Mutating a nanobody against a BolA-like protein

The target is a BolA-like protein from Eumetazoa: MATEEKPIETAILKVLKEKLQPKHLEVINESYMHNVPKGAETHFKVYIVADEFESMTLIKRHRLVNGILKEALDWKFPHALSIDAKSTSQWDPNYATEKSPNCKGGFGK

The starting binder is a nanobody (VHH): QVQLQESGGGLVQAGGSLRLSCTTSGFTHSYFIGSWFRQAPGEEREFVGRIFWFLGTTRYADSVKGRFTISRDNAKNTFYLQMNSLKTEDTAVYYCAAFDILDEEYYWGQGTQVTVSS

In silico complex, binder last:
């Protein structure tokens, strides 16, 4: 616990920044919502905005992000990963944070 | 239409080297995983290694780590399997494959024989 501060979260951030050069990226550890040990890194939500997504359907965006992370993380890939992937034209930075508390876990797709 | 064709197989002495090529055609993007598999007579197909084309990262089966290397040449639409320090147990038909990540489709080559003699 005290030896590493967020190895999986940090790895997800690094890989997605390097490979997709997103305009916006949030990586949220949602493991605390589940019956797991303190400090676990088993459940994540990724919110990512990138120009590359403009030409892709939502399914293809999810497949790409999953494919990149599975390849980069291998055995460290989290137990659960939900992805919200938008193109830059779909992104409204002004509204991303104004949701009720109940909306966070319910969008894990 | 996506097609893959292996080449470069043949007979080689143990301890020797051989390079296989997988020429691809018909891909419209770079988000695919190129893989090598092999199958010896009477055995199941065995994963050898793969390359994520977009990222350039590679992975290998434990039985070939340190001896086999996968690389790509984007200009020739080709990825390779460099096999060094060959052993008689490496004798098999080698297949290349590609998995299109966006469409979730697999494509396979026809196979090429590699025979390692003692």
């Amino acid at each position: 616990m005290a030896t590493e501060e967020k190895p999986i979260e940090t790895a997800i951030l690094k890989v997605l920044k390097e490979k997709l050069q997103p305009k916006h990226l949030e990586v949220i550890n949602e493991s605390y919502m589940h019956n797991v040990p303190k400090g676990a890194e088993t459940h994540f939500k990724v919110y990512i905005v990138a120009d590359e997504f403009e030409s892709m359907t939502l399914i293809k965006r999810h497949r790409l992000v999953n494919g990149i992370l599975k390849e980069a993380l291998d055995w460290k890939f989290p137990h659960a990963l939900s992805i919200d992937a938008k193109s830059t034209s779909q992104w409204d930075p002004n509204y991303a944070t104004e949701k009720s508390p109940n909306c966070k876990g319910g969008f894990g797709k | 239409q996506v097609q893959l064709q292996e080449s470069g197989g043949g007979l080689v002495q143990a301890g020797g080297s051989l390079r296989l090529s997988c020429t691809t055609s018909g891909f419209t993007h770079s988000y695919f995983i190129g893989s090598w598999f092999r199958q010896a007579p009477g055995e199941e197909r065995e994963f050898v290694g793969r390359i994520f084309w977009f990222l350039g990262t590679t992975r290998y089966a434990d039985s070939v780590k340190g001896r086999f290397t996968i690389s790509r040449d984007n200009a020739k639409n080709t990825f390779y399997l460099q096999m060094n320090s060959l052993k008689t147990e490496d004798t098999a038909v080698y297949y290349c494959a590609a998995f299109d990540i966006l469409d979730e489709e697999y494509y396979w080559g026809q196979g090429t024989q590699v025979t390692v003699s003692s």

The site is mostly helical. It offers hydrophobic side chains, including target Leu64 and Ile68, alongside basic Lys19, Lys60 and Arg63 and acidic Glu52, Glu71 and Asp74. Numbering runs sequentially along each chain, not by an antibody scheme. Every structure and binding outcome here is computed, not measured. Each candidate is made from, and compared with, the best design so far, called the parent.

Q: Binder Phe52 in CDR2 rests on target Gly67, Ile68 and Glu71. In CDR3, Ile101 touches target Arg63, and Glu104 forms a salt bridge with it. True or false: with F52M+I101V+E104R, the binder no longer binds as well as the parent.

A: True, it is predicted to bind far less well, and the parent stays. No reliable complex emerges. Placing arginine beside target Arg63 may cause repulsion, but the mutations cannot be judged separately.

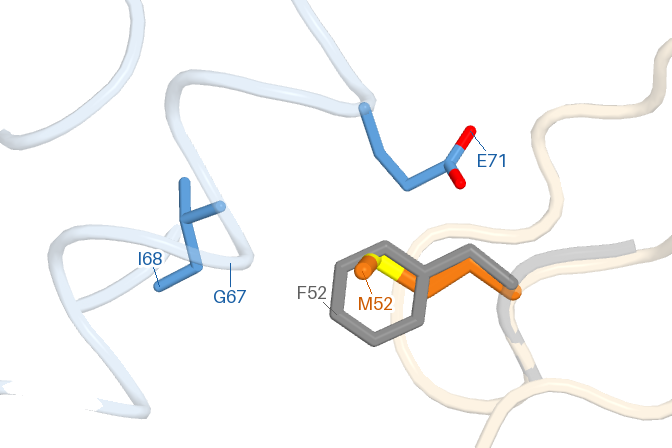
F52M is shown with target Gly67, Ile68 and Glu71, with the old side chain in gray, the new one in orange and target residues in blue. Dashes in these pictures mark polar contacts in a single prediction; only those that persist from model to model count as bonds in the text.

Q: Binder Tyr106 in CDR3 makes no lasting contact with the target. Is Y106D deleterious to binding?

A: No, it is predicted to be advantageous, and this candidate becomes the parent. Asp106 makes no lasting contact either, although binder Phe54 now touches target Leu20. The effect may be indirect, and the contacts do not show how it arises.

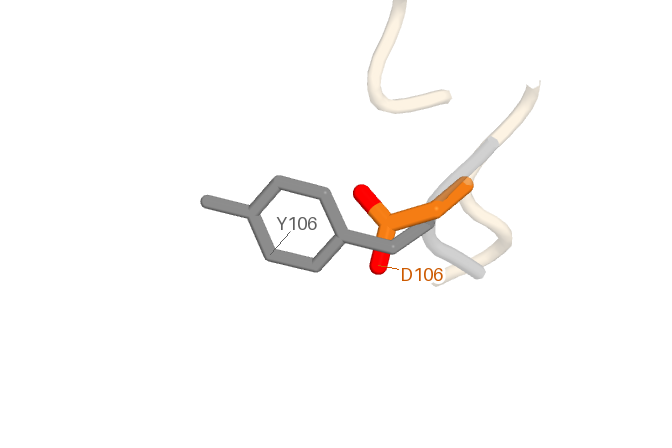
Y106D is shown, with no target residue near enough to draw.

Q: Binder Phe99, also in CDR3, has no regular partner on the target. Statement: F99Y would impair recognition. True?

A: Not true; predicted recognition stays about steady, and the parent is kept. Tyr99 also finds no partner, so its added hydroxyl probably has little to act on.

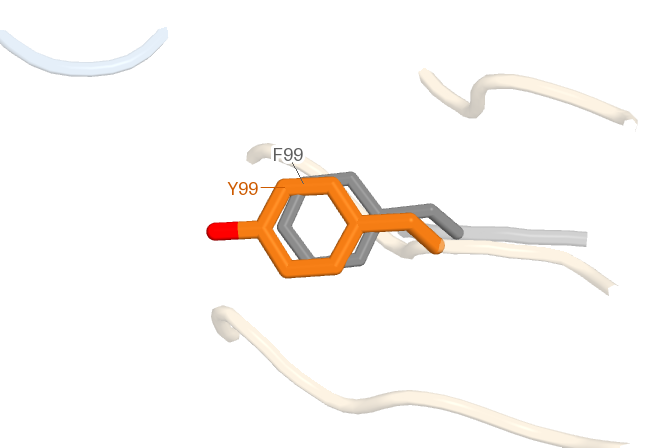
F99Y is shown, with no target residue within drawing range.

Q: Binder Phe54 in CDR2 lies against target Lys19, Leu20 and Ile68. Would F54Y disrupt binding?

A: Yes, modelled binding suffers, so the mutation is dropped. Tyr54 hydrogen-bonds to the backbone of target Lys19 but gives up the packing. This largely hydrophobic patch seems to suit a plain ring better than one bearing a polar hydroxyl.

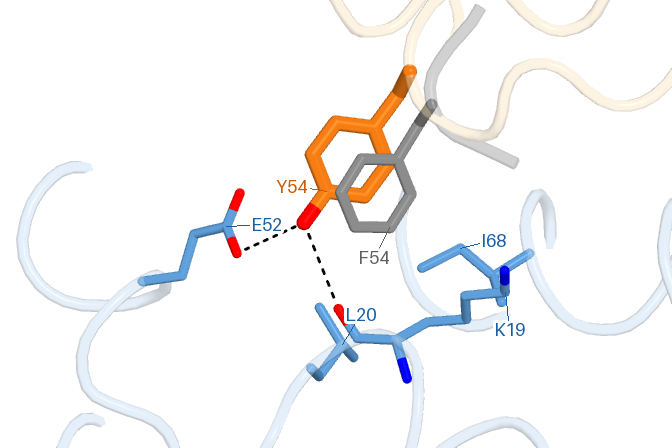
F54Y is shown with target Lys19, Leu20, Glu52 and Ile68.

Q: The ring of binder Phe52 covers target Gly67, Ile68 and Glu71. Does F52L weaken or strengthen binding?

A: It greatly weakens predicted binding, and the parent stays. Leu52 touches only target Glu71. Nearby, binder Phe54 loses target Lys19 and Leu20, and binder Leu55 loses target Glu71. Glycine leaves a shallow spot on a helix, and a flat ring may fill it in a way that steadies the rest of CDR2.

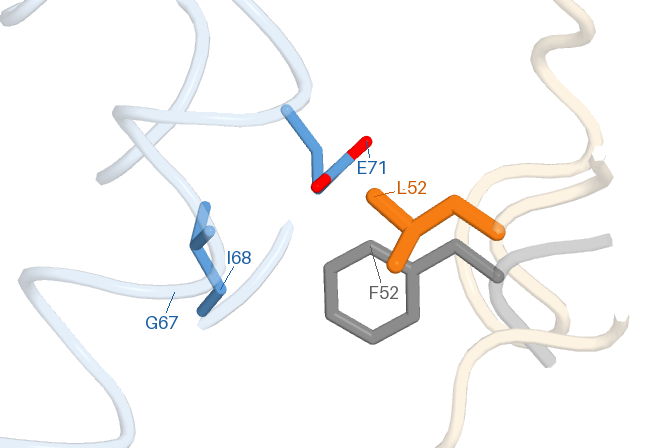
F52L is shown with target Gly67, Ile68 and Glu71.

Q: Binder Asp103 in CDR3 forms a salt bridge with target Lys60. True or false: with D103Q, the binder no longer binds as well as the parent.

A: True, it is expected to bind less well, so Asp103 is retained. Gln103 only grazes target Lys60 and Arg63. A neutral amide cannot form the salt bridge, which probably accounts for the loss.

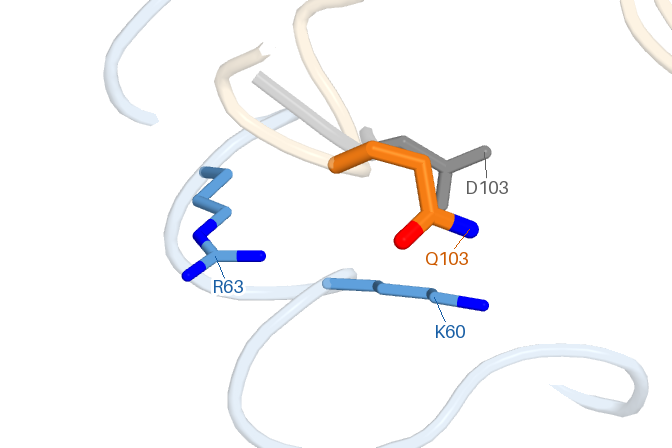
D103Q is shown with target Lys60 and Arg63.

Q: Binder Glu104 lies along target Arg63 and pairs with its charge. Is E104W deleterious to binding?

A: No, it is about neutral in the prediction, and the parent is kept. Trp104 still lies against target Arg63. Binder Ile33 and Leu55 gain contact with target Glu71 and Ala72, respectively, while binder Phe54 loses target Leu20 and binder Thr57 loses its hydrogen bond to target Glu71. Aromatic rings often sit well against arginine, which may offset the missing salt bridge.

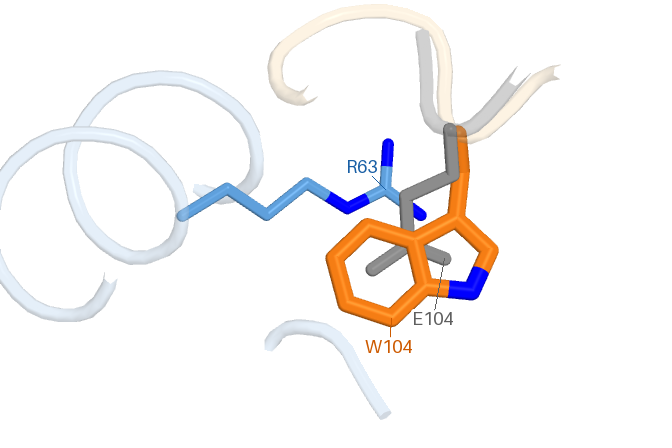
E104W is shown with target Arg63.

Q: Binder Phe52 and Phe54 together cover the surface around target Ile68, while binder Glu104 pairs with target Arg63. Statement: F52T+F54D+E104Q would impair recognition. True?

A: True, predicted recognition is severely impaired, and the candidate is discarded. The binder cannot be placed with confidence. Replacing both rings with small polar or charged groups plausibly removes hydrophobic packing, though no single mutation can be blamed.

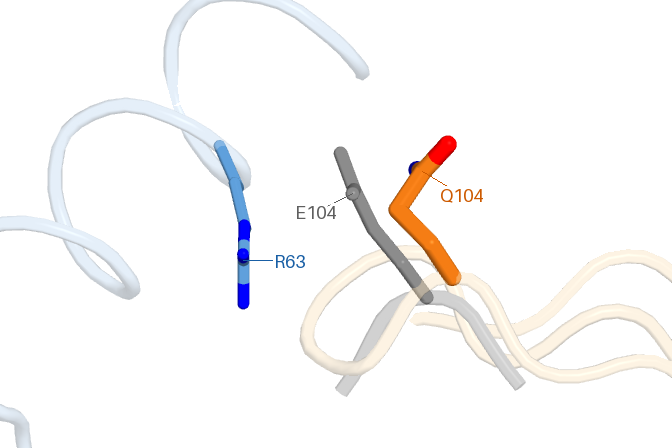
E104Q is shown with target Arg63, with the candidate laid onto the parent's pose.

Q: Binder Tyr31 in CDR1 hydrogen-bonds to target Glu52 and nestles against it, Met56 and Leu64. Would Y31R disrupt binding?

A: Yes, computed binding is badly disrupted, and the parent stays. There is no dependable pose to inspect. Arginine might look like a good partner for target Glu52, but it probably cannot replace the ring's fit against the neighboring hydrophobic side chains.

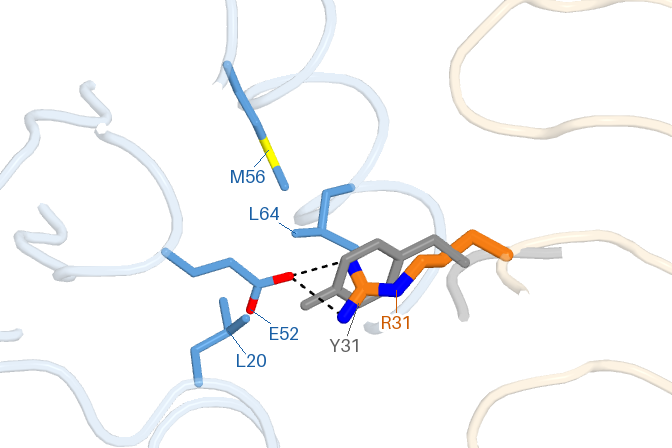
Y31R is shown with target Leu20, Glu52, Met56 and Leu64.

Q: Binder Leu102 in CDR3 sits against target Lys60 and Leu64, with a backbone hydrogen bond to target Arg63. Does L102W weaken or strengthen binding?

A: It sharply weakens modelled binding and is not kept. No convincing bound arrangement appears. Tryptophan is also hydrophobic, but it is likely too bulky for the space leucine occupies.

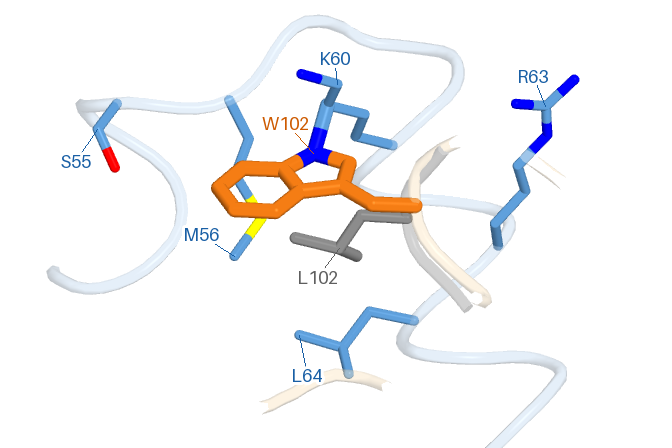
L102W is shown with target Ser55, Met56, Lys60, Arg63 and Leu64.

Q: Binder Ile101 leans on target Arg63. True or false: with I101L, the binder no longer binds as well as the parent.

A: False; it is predicted to bind about as well, and the parent is kept. Leu101 touches target Leu64 and Gly67 instead. A hydrophobic side chain of the same size seems to trade one patch of the helix for another of similar value.

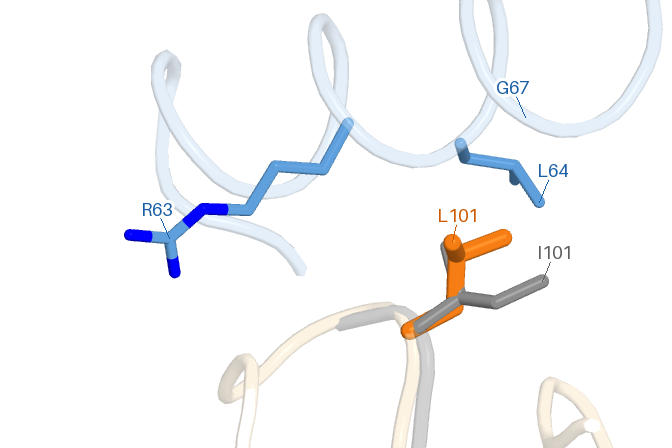
I101L is shown with target Arg63, Leu64 and Gly67.

Q: Binder Thr57 in CDR2 hydrogen-bonds to target Glu71, binder Phe99 has no lasting contact, and binder Asp103 pairs with target Lys60. Is T57S+F99Y+D103E deleterious to binding?

A: Yes, it is predicted to be deleterious, and the parent stays. Ser57 keeps the hydrogen bond, Glu103 keeps the salt bridge and Tyr99 remains unengaged, so the contacts do not explain the loss. Because F99Y alone is neutral, suspicion falls on the other mutations or on the combination.

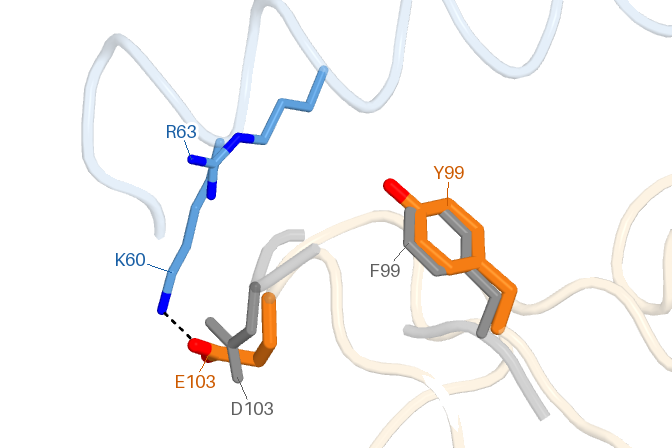
D103E and F99Y are shown with target Lys60 and Arg63.

Q: Binder Arg59 in CDR2 forms salt bridges with target Glu71 and Asp74. Binder Phe52 rests on the helix around target Gly67, and binder Asp103 pairs with target Lys60. Statement: F52N+R59Y+D103Q would impair recognition. True?

A: True, modelled recognition is heavily impaired, and the candidate is dropped. Its position on the target is uncertain. D103Q is unfavorable alone, and removing the ring and the arginine's charge may add to the damage.

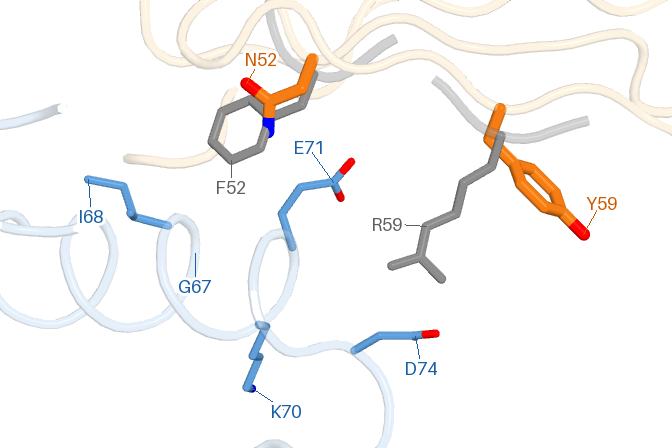
R59Y and F52N are shown with target Gly67, Ile68, Lys70, Glu71 and Asp74.

Q: Binder Tyr31 and Leu102 both touch target Leu64, and binder Asp103 pairs with target Lys60. Would Y31V+L102E+D103E disrupt binding?

A: Yes, predicted binding falls steeply, and the parent stays. No trustworthy complex is available. Shrinking one side chain and charging another beside target Leu64 could spoil the hydrophobic contact, but the individual effects are unresolved.

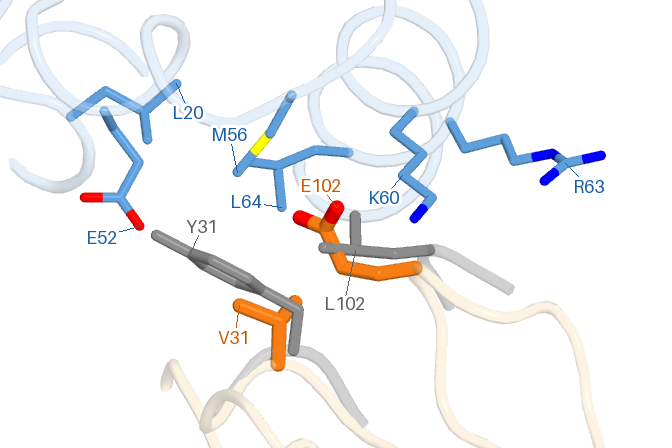
L102E and Y31V are shown with target Leu20, Glu52, Met56, Lys60, Arg63 and Leu64, with the candidate laid onto the parent's pose.

Q: Binder Tyr31 hydrogen-bonds to target Glu52, binder Thr57 does so to target Glu71, and binder Arg59 pairs with target Glu71 and Asp74. Does Y31M+T57N+R59K weaken or strengthen binding?

A: It weakens computed binding by a wide margin and is not carried forward. Met31 touches only target Leu64, Asn57 bonds to the backbone of target Glu71, and Lys59 pairs only with target Asp74. The thinner polar network and reduced packing may both contribute.

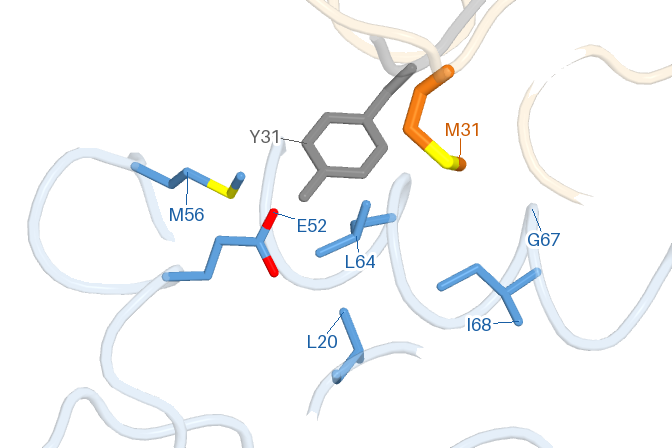
Y31M is shown with target Leu20, Glu52, Met56, Leu64, Gly67 and Ile68.

Q: Binder Arg50 in CDR2 forms a salt bridge with target Glu71. True or false: with R50E, the binder no longer binds as well as the parent.

A: True, it is expected to bind far less well, so Arg50 is retained. No reliable pose is found. The mutation puts a negative charge near target Glu71, and that repulsion may matter more than the lost salt bridge.

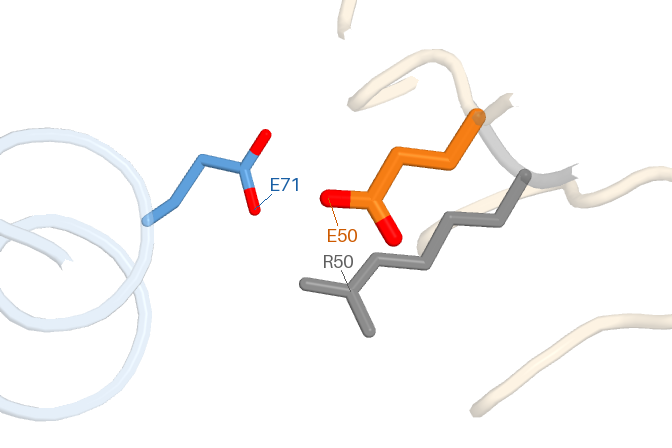
R50E is shown with target Glu71.

Q: Binder Ile33 in CDR1, Trp53 in CDR2 and Phe99 in CDR3 all lack lasting target contacts. Is I33D+W53I+F99Y deleterious to binding?

A: No, it is predicted to be advantageous, and this candidate becomes the parent. Asp33 and Tyr99 have no regular partners, and Ile53 only brushes target Glu71. Elsewhere, binder Phe54 gains a backbone hydrogen bond to target Lys19 and packing against target Leu64 and Gly67. Meanwhile binder Tyr31 loses target Met56, binder Phe52 loses target Ile68, and binder Arg50 loses its salt bridge. The mutations may reseat the loops indirectly, but none can be credited alone.

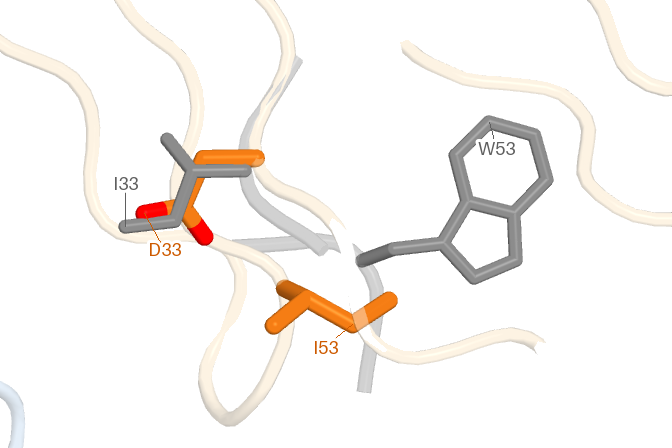
W53I and I33D are shown, with no target residue near enough to draw.

Q: Binder Glu104 still lies against target Arg63 and forms a salt bridge with it. Statement: E104H would impair recognition. True?

A: Not true; modelled recognition holds about steady, and the parent is kept. His104 rests against target Arg63 and hydrogen-bonds to it. As with tryptophan, other contacts with the arginine appear able to stand in for charge pairing.

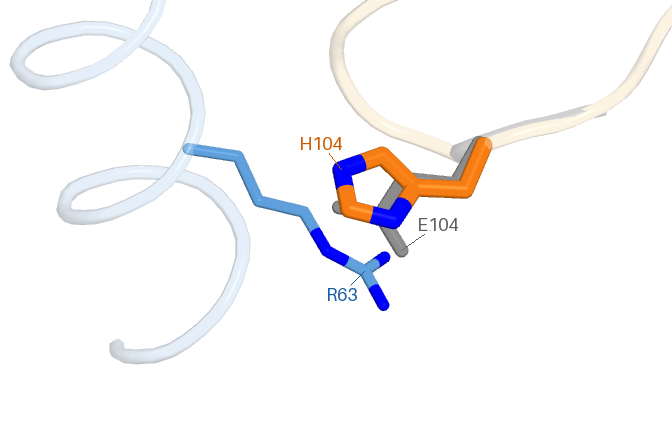
E104H is shown with target Arg63.

The best design overall carries I33D+W53I+F99Y+Y106D: QVQLQESGGGLVQAGGSLRLSCTTSGFTHSYFDGSWFRQAPGEEREFVGRIFIFLGTTRYADSVKGRFTISRDNAKNTFYLQMNSLKTEDTAVYYCAAYDILDEEDYWGQGTQVTVSS

It is predicted to bind far better than the starting nanobody, although confidence in its modelled interface is only moderate.

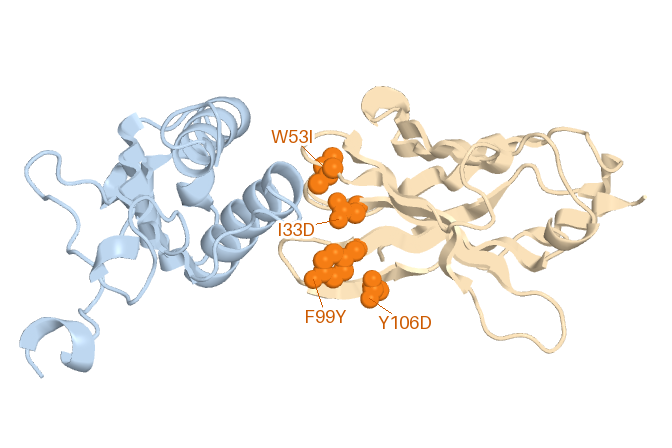
The whole final complex is shown with the target in pale blue, the binder in pale orange and the side chains that differ from the start as orange spheres.

For this target, the predictions favor well-fitted hydrophobic side chains along the helix running from target Lys60 to Ala72. On the binder, that means phenylalanine at 52 and 54, leucine at 102, and tyrosine at 31, which both touches target Leu64 and hydrogen-bonds to target Glu52. Around these, they favor complementary polar groups: binder Asp103 for target Lys60, binder Arg59 for target Asp74, and binder Thr57 with the backbone of residues 54 to 57 for target Glu71. Support for Thr57 and Arg59 is less direct, since they change only alongside other mutations.

There is more freedom at binder position 101, which accepts leucine, and at 104, where glutamate, tryptophan and histidine all suit target Arg63. The predicted gains come from positions with little or no direct contact, so these are worth exploring while the main contact residues are preserved. The predictions argue against trading binder Phe52 for leucine, adding a hydroxyl at 54, putting arginine at 31 or tryptophan at 102, neutralizing 103, or reversing the charge at 50.